# Mutations in a minibinder against a Rotaria ricin B lectin domain

The target is a ricin B lectin domain-containing protein from Rotaria, or possibly one domain of it.

Target sequence: MNSYVLDIYNSSSAGPGTPVVVYPMKNRTSEDPSSQLWFFDQDGTIRNMATEMVIDIDSGIQESNLIVWPKNMGTTQQWQLDGLYILCPGANKVIDIEKSQTVSGAPVVAWPNHAGLNQQWNIVPKLR

Starting binder sequence: LPAYLYDEDGNPRFFLLKVPDEGGDVEAEMEAFLRELYADDEEEFREARRIWREAYREMLRRR

This is the structural model for those sequences.
Amino acid sequence: MNSYVLDIYNSSSAGPGTPVVVYPMKNRTSEDPSSQLWFFDQDGTIRNMATEMVIDIDSGIQESNLIVWPKNMGTTQQWQLDGLYILCPGANKVIDIEKSQTVSGAPVVAWPNHAGLNQQWNIVPKLR
Amino acid sequence: LPAYLYDEDGNPRFFLLKVPDEGGDVEAEMEAFLRELYADDEEEFREARRIWREAYREMLRRR
Repeated sequence: MNSYVLDIYNSSSAGPGTPVVVYPMKNRTSEDPSSQLWFFDQDGTIRNMATEMVIDIDSGIQESNLIVWPKNMGTTQQWQLDGLYILCPGANKVIDIEKSQTVSGAPVVAWPNHAGLNQQWNIVPKLR
Repeated sequence: LPAYLYDEDGNPRFFLLKVPDEGGDVEAEMEAFLRELYADDEEEFREARRIWREAYREMLRRR
């Protein structure tokens, strides 16, 4: 019930710039969770299984929204696990659920770390 | 970095799960969660628990 995970908006038609959101975990055998599954690649990127694009900080007005984007070697695509935080060192920002509103499709942003529970993530392996 | 990030045979894939909104026994809650998620395969449950515990305990050491 309370299992919200990182996902991408409207994954069946996702292209570059598709927003990263939170959504209820797809853990039933009848569901395809590929939009909610991520790889932590050795080059520092976080890659989406469904689209093969990586988490990036959008260069829009606030430079805070998270999107998936083709890998480009840029600093806005570089992430580190720092405890339960997922940090972009170049921006000094962590992955954050905007305004702590955990509802289906809530936007995810890069935001300064303030130790909020909305900035803390458990990485849960999907072995099969 | 924890071993689950650098698998030479391929990377494990992960959900990035939001931490619960209230305090409590995080390890007990995650163990129950993983036990339900891998209910039909005890070996996979133990491996998922091991991977998660390594990440969680690494976080505690960095505090």

All structures and binding effects described here are computed, not measured.

## 1. K18H

The starting binder is the first parent, the best design so far against which a mutation is judged. Its K18 lies in a strand, forms a backbone hydrogen bond with target Y4 and rests against target I97, T102 and W121. K18H is predicted to bind about equally well and is not kept. Histidine retains these contacts except for W121, which suggests that the backbone pairing does not require lysine.

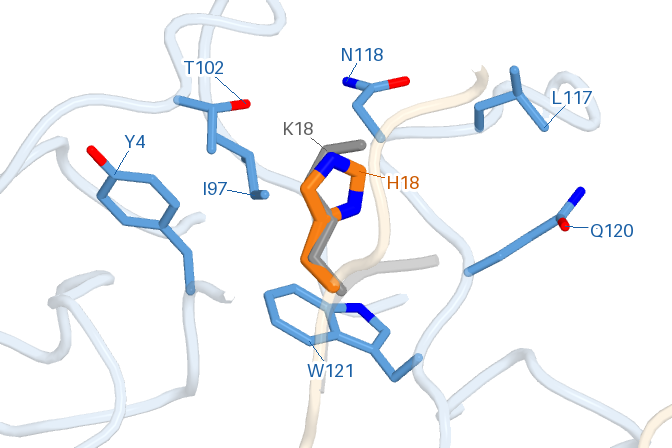
K18H near target Y4, I97, T102 and W121, with the old side chain in gray, the new one in orange and target residues in blue. Dashes in these pictures mark polar contacts in a single prediction; the text counts only contacts that most of the models share.

## 2. E44Q

E44, in the binder's second helix, forms a salt bridge with target R128. E44Q is level with the parent by the score, so the parent stays. Glutamine lies against target L127 and R128, and this packing may make up for the lost charge pair.

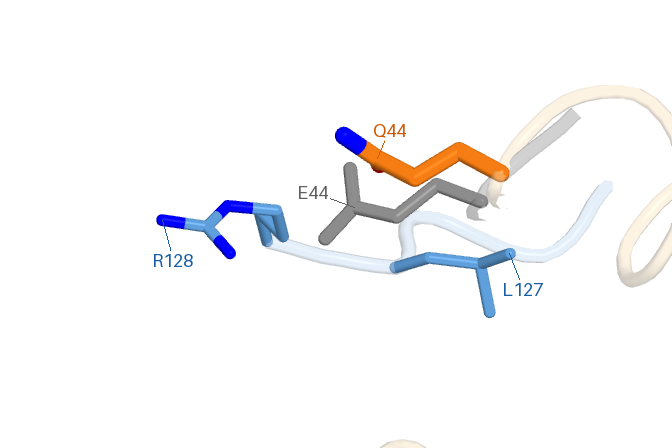
E44Q beside target L127 and R128.

## 3. V19M

Binder V19, just past the strand, pairs with the backbone of target Q120 and touches target Q120 and W121. V19M is predicted to bind better and becomes the parent.

Methionine pairs instead with the backbone of target Y4 and packs against target Y4 and I97. The pose shifts as the binder strand slides by one residue: position 19 takes the former site of position 18, and binder F14 gives up its backbone bond to target W38 while gaining contact with target F39 and M49. The long, flexible, nonpolar side chain probably suits the surface around I97, although the benefit may come from the new strand register as a whole.

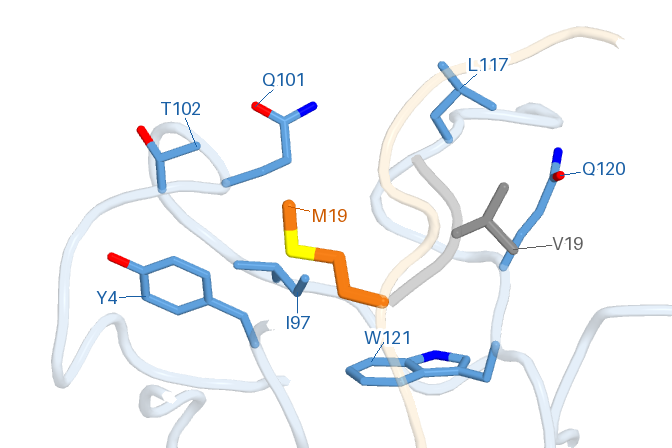
V19M among target Y4, I97, Q120 and W121.

## 4. L16V

Binder L16 now pairs with the backbone of target V124 and contacts target V5, M25, Q36, L37 and V124. L16V is expected to make little difference and is not adopted. The shorter valine reaches only V5 and M25 but keeps the backbone bond. Its preference for strand geometry may offset the reduced packing.

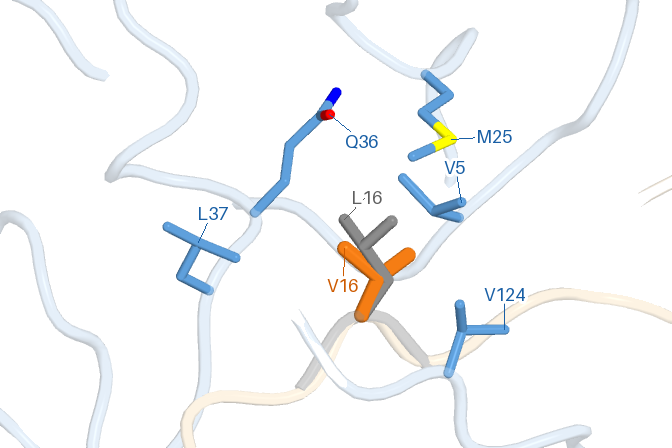
L16V with target V5, M25, Q36, L37 and V124.

## 5. L37Y/A48L

Binder L37, in the first helix, touches target M25, while binder A48, in the second, touches target P125. The L37Y/A48L design is inferior by the score and is dropped.

Both larger residues extend their reach, tyrosine to target R28 and leucine to target L127. However, binder Y38 loses its hydrogen bond to the backbone of target P125. The added bulk may disturb how the helices sit, but neither mutation can be singled out from this design.

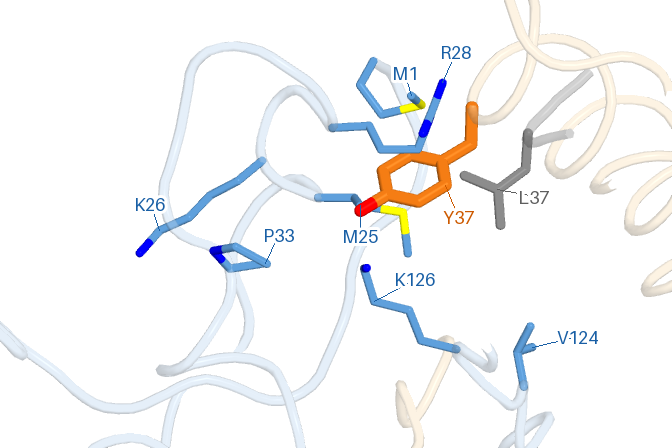
L37Y near target M25, R28 and K126.

## 6. M59R

M59, near the end of the binder's second helix, rests on the target loop at G83 and L84. M59R is expected to help and is carried forward.

Arginine preserves that packing and adds hydrogen bonds to the backbone of target G83, L84 and W121. Binder L60 also comes into contact with target L84. The likely advantage is that arginine's aliphatic stem substitutes for methionine, while its guanidinium tip donates hydrogen bonds to backbone carbonyls, which a methionine side chain cannot do.

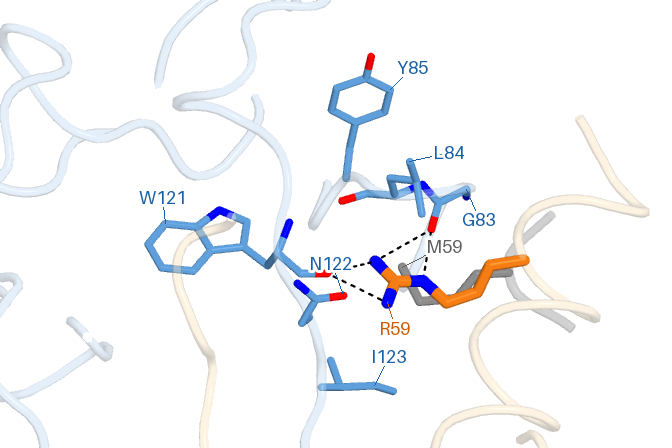
M59R beside target G83, L84 and W121.

## 7. L37Y

In this parent, binder L37 contacts target M25 and K126, and its backbone forms a hydrogen bond to target R128. L37Y alone is predicted to bind worse, leaving the parent in place.

Tyrosine keeps the packing and reaches target R28, which also forms salt bridges with binder D40 and E44. The bond to R128 disappears, and binder Y38 leaves target L127 and R128 for R28. The new interactions apparently fail to repay a looser hold on the target's C-terminal tail.

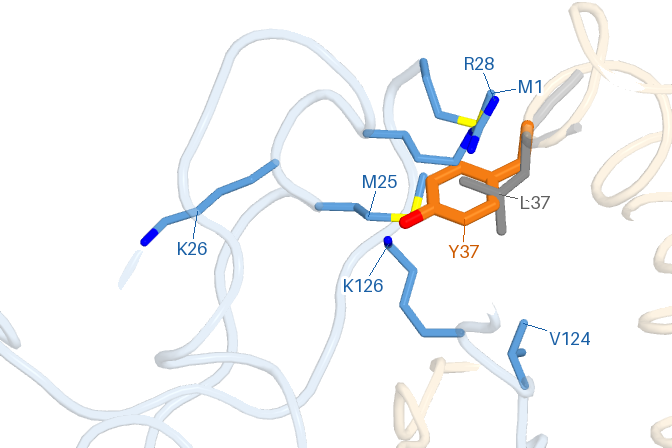
L37Y with target M25, R28, V124 and K126.

## 8. E44L/R63Q

Binder E44 packs against target R128 and forms a salt bridge with it, whereas the binder's last residue, R63, has no consistent partner. E44L/R63Q is superior by the score, and both mutations enter the parent.

Leucine lies against target L127 and R128, glutamine only grazes target L84, and binder Y38 loses contact with L127. Nonpolar packing on L127 and the stem of R128 is a plausible source of the gain, and would fit the neutral result for polar glutamine at position 44. Neither mutation is tested alone, so the credit cannot be assigned.

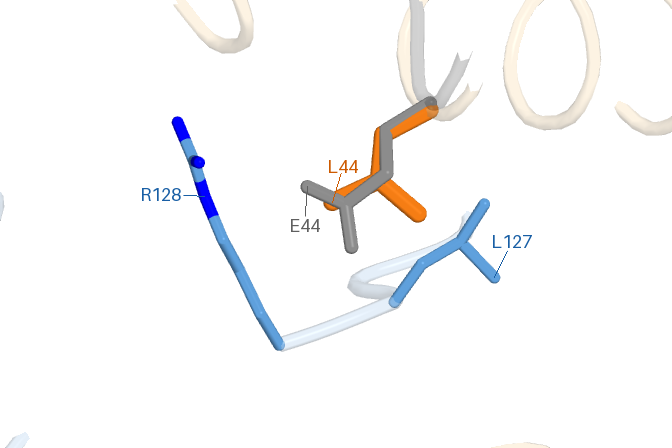
E44L beside target L127 and R128.

## 9. L37R

Binder L37 still sits against target M25 and K126. L37R is expected to hurt and is not retained. Arginine keeps the backbone hydrogen bond to target R128, but loses leucine's packing and brings a positive charge close to K126. Repulsion and the loss of nonpolar contact probably both contribute.

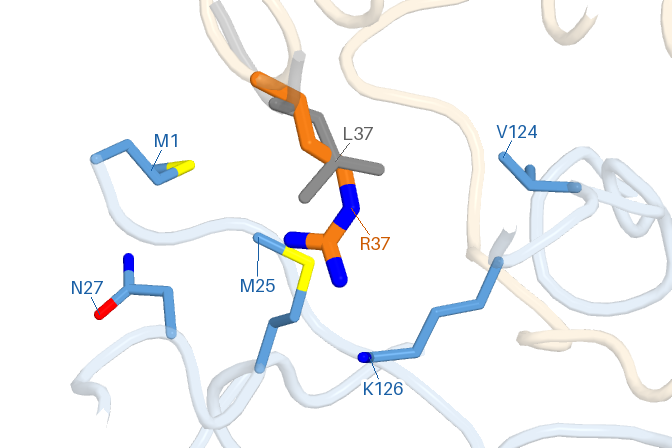
L37R near target M1, M25 and K126.

## 10. E47R

E47, in the binder's second helix, touches target L127. Reversing its charge with E47R leaves predicted binding about the same, and the parent is unchanged. Arginine touches L127 too, suggesting that this contact relies on the aliphatic part of either side chain.

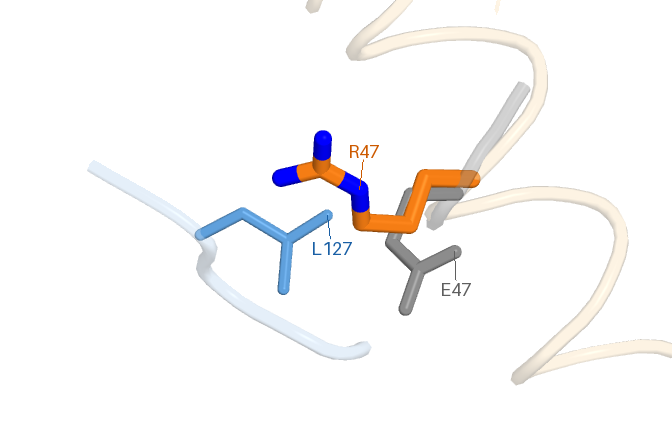
E47R next to target L127.

## 11. R13T

Binder R13, in the loop before the strand, makes only glancing contact with target W38, F39 and L127. With R13T the design is predicted to bind worse and is set aside. Threonine still brushes W38 and F39, while binder Y4 and A55 both lose contact with target I123. The local contacts do not explain the decline.

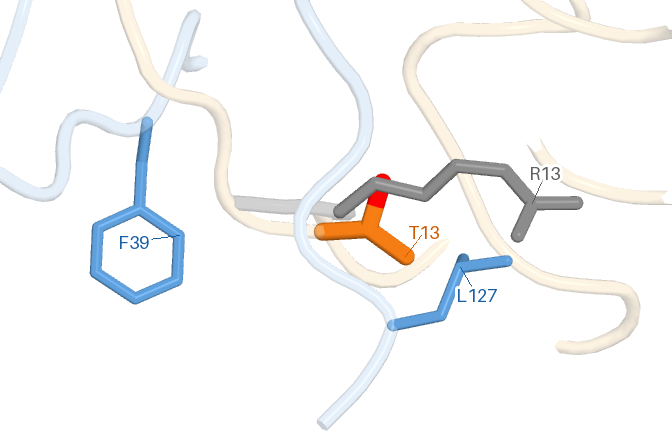
R13T with target F39 and L127.

## 12. L37Y

L37Y is now made in the parent carrying E44L/R63Q, where binder L37 contacts target M25 and K126 and bonds through its backbone to target R128. The score shows no clear difference, and the mutation is not kept.

Tyrosine adds packing and a backbone hydrogen bond to target R28, and binder Y38 again trades R128 for R28. The contrast with design 7 suggests that the cost depends on the surrounding sequence. Binder L44 may hold the target's tail well enough to make the exchange tolerable.

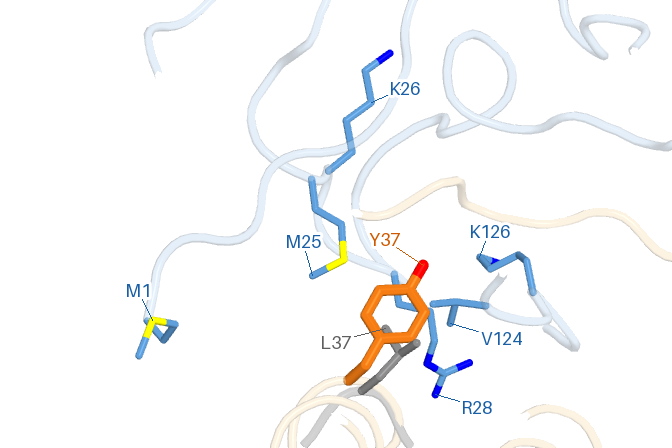
L37Y among target M1, M25, R28 and K126.

## 13. P12M/K18N

Binder P12 rests on target F39. Binder K18 contacts target S3 and V124 and pairs with the backbone of target N122. P12M/K18N is predicted to bind far worse and is discarded.

Methionine only skims target W38 and F39. Asparagine pairs with target Y4, touches target I97 and W121, and forms hydrogen bonds to the backbone of target L117 and Q120. Position 18 is thus back at its starting site, and binder F14 loses its packing on target L37 and F39. Removing a rigid proline and placing a weak strand former in the strand could both unsettle this segment, but their effects are not separated.

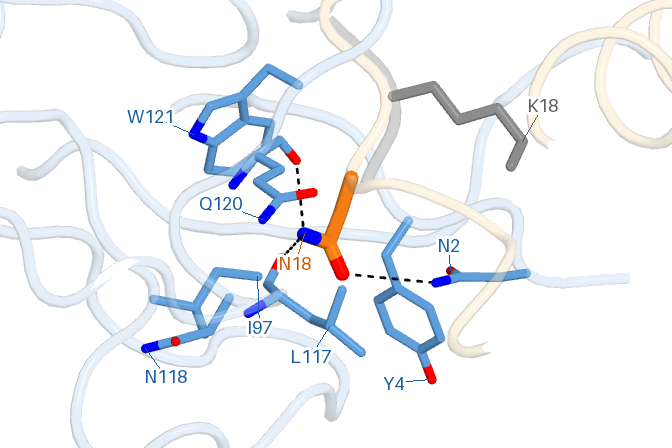
K18N near target Y4, I97, L117, Q120 and W121.

## 14. P12L/L37Y

In the parent, binder P12 touches target F39, and binder L37 touches target M25 and K126. P12L/L37Y is expected neither to help nor to hurt, so the parent stands.

Leucine contacts target D41 instead of F39, and tyrosine engages target R28 as before. Since L37Y alone is also neutral in this parent, proline appears dispensable at position 12. That hints at K18N as the larger problem in design 13, although methionine need not behave like leucine.

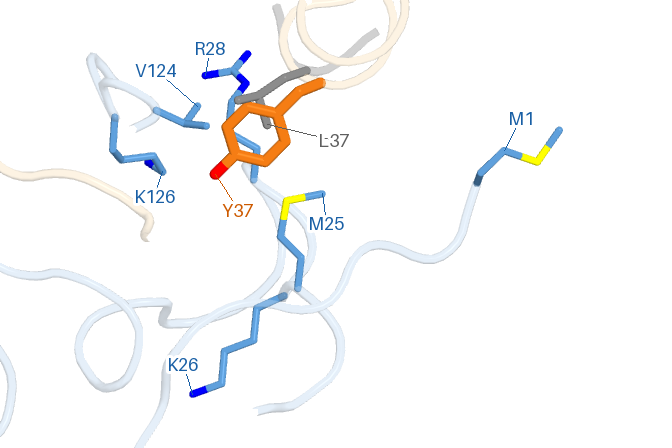
The L37Y mutation of P12L/L37Y, with target M25, R28 and K126.

## 15. Y4W/L37Y

Binder Y4, in the N-terminal loop, lies against target I123, and binder L37 against target M25 and K126. Y4W/L37Y roughly matches the parent by the score and is not adopted.

Tryptophan spans target L81 and I123, and tyrosine again reaches target R28. Meanwhile, binder Y6 loses its hydrogen bond to target F40 and its packing on target Q42. The gains and losses may cancel.

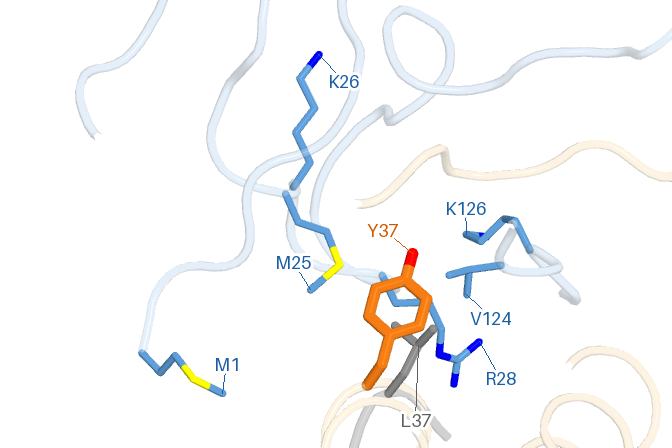
The L37Y mutation of Y4W/L37Y, with target M25, R28 and K126.

## 16. L17M/L37Y

Binder L17 pairs with the backbone of target L6 and sits in a hydrophobic site formed by target L6, W38, F40 and I123. Binder L37 contacts target M25 and K126. L17M/L37Y is predicted to bind about as well as the parent, which is retained.

The pose shifts, and methionine pairs with target N122 and touches target S3, V5, N122 and V124, as L17 does in the starting binder. Tyrosine adds contact with target R28. The strand seems able to adopt either register, so register alone is unlikely to determine the outcome.

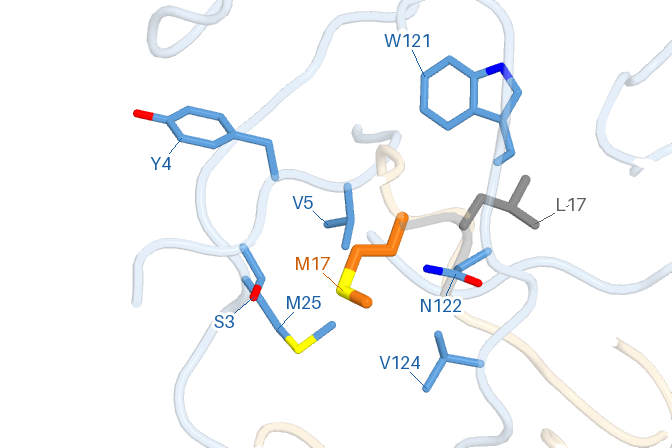
L17M among target S3, V5, N122 and V124.

## 17. F14H

Binder F14 lies against target L37, F39, M49 and K126 and pairs with the backbone of K126. No appreciable change in binding is predicted for F14H, and it is not carried forward. Histidine preserves these contacts and adds a side-chain hydrogen bond to the K126 backbone. A flat ring of either kind appears to suit the site.

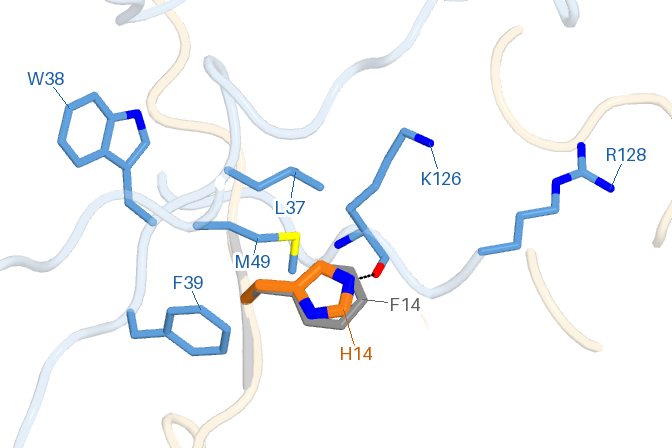
F14H with target L37, F39, M49 and K126.

## 18. Y6H

Binder Y6 forms hydrogen bonds to the backbone of target F40 and Q42 and also packs against Q42. Y6H is inferior by the score and is not kept.

Histidine touches target D41 and Q42 but makes neither hydrogen bond. The pose shifts, with binder Y4 leaving target I123 and binder F14 leaving target L37. The shorter side chain probably cannot reach the backbone groups that the tyrosine hydroxyl engages.

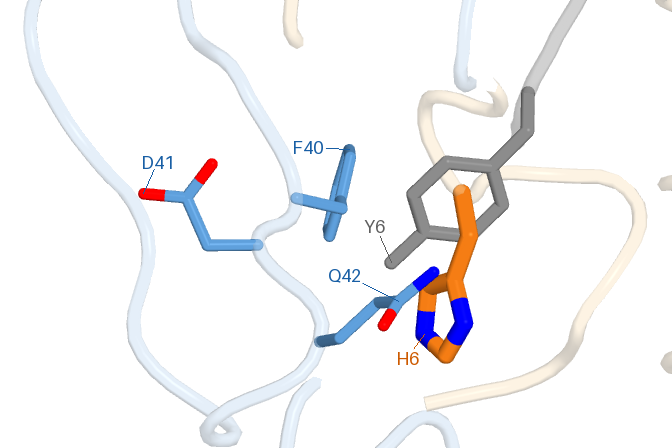
Y6H beside target F40, D41 and Q42.

## Final design and the target's preferences

The best design overall is design 8, which carries V19M/E44L/M59R/R63Q and is predicted to bind far better than the starting binder. Its interface is modelled with confidence.

Final binder sequence: LPAYLYDEDGNPRFFLLKMPDEGGDVEAEMEAFLRELYADDEELFREARRIWREAYRERLRRQ

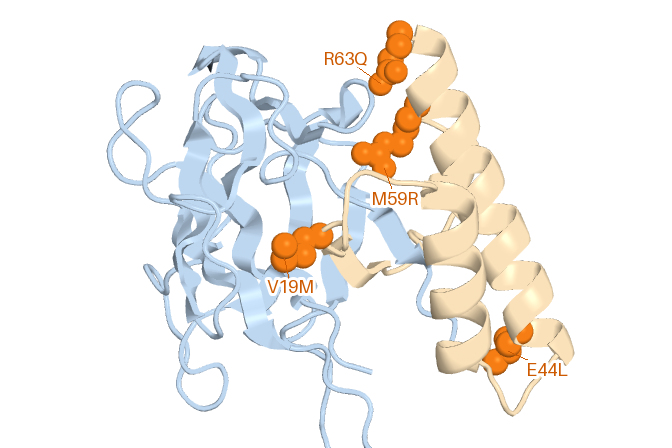
The final complex, with the target in pale blue, the binder in pale orange and the side chains of V19M/E44L/M59R/R63Q as orange spheres.

The predictions favor an extended segment at binder positions 14 to 19, whose backbone pairs in turn with target K126, W38, V124, L6, N122 and Y4. Hydrophobic binder residues F15 and L17 cover the area around target F40 and I123, and methionine is preferred to valine at position 19, beside target I97. Histidine at binder position 14 and valine at 16 are tolerated without gain.

Around this segment, the predictions favor side chains long enough to form hydrogen bonds with the target's backbone: tyrosine at binder position 6 for target F40 and Q42, and arginine at 59 for target G83, L84 and W121. Near the target's tail they favor leucine at binder position 37, and probably at 44, although E44L is assessed only together with R63Q. The salt bridge from position 44 appears dispensable, and position 47 accepts either charge.

Binder changes to avoid, on these predictions, are arginine at 37 beside target K126, histidine at 6, threonine at 13 and especially the P12M/K18N pair. Tyrosine at 37 adds contact with target R28, yet every design containing it is predicted to bind either worse than its parent or about the same.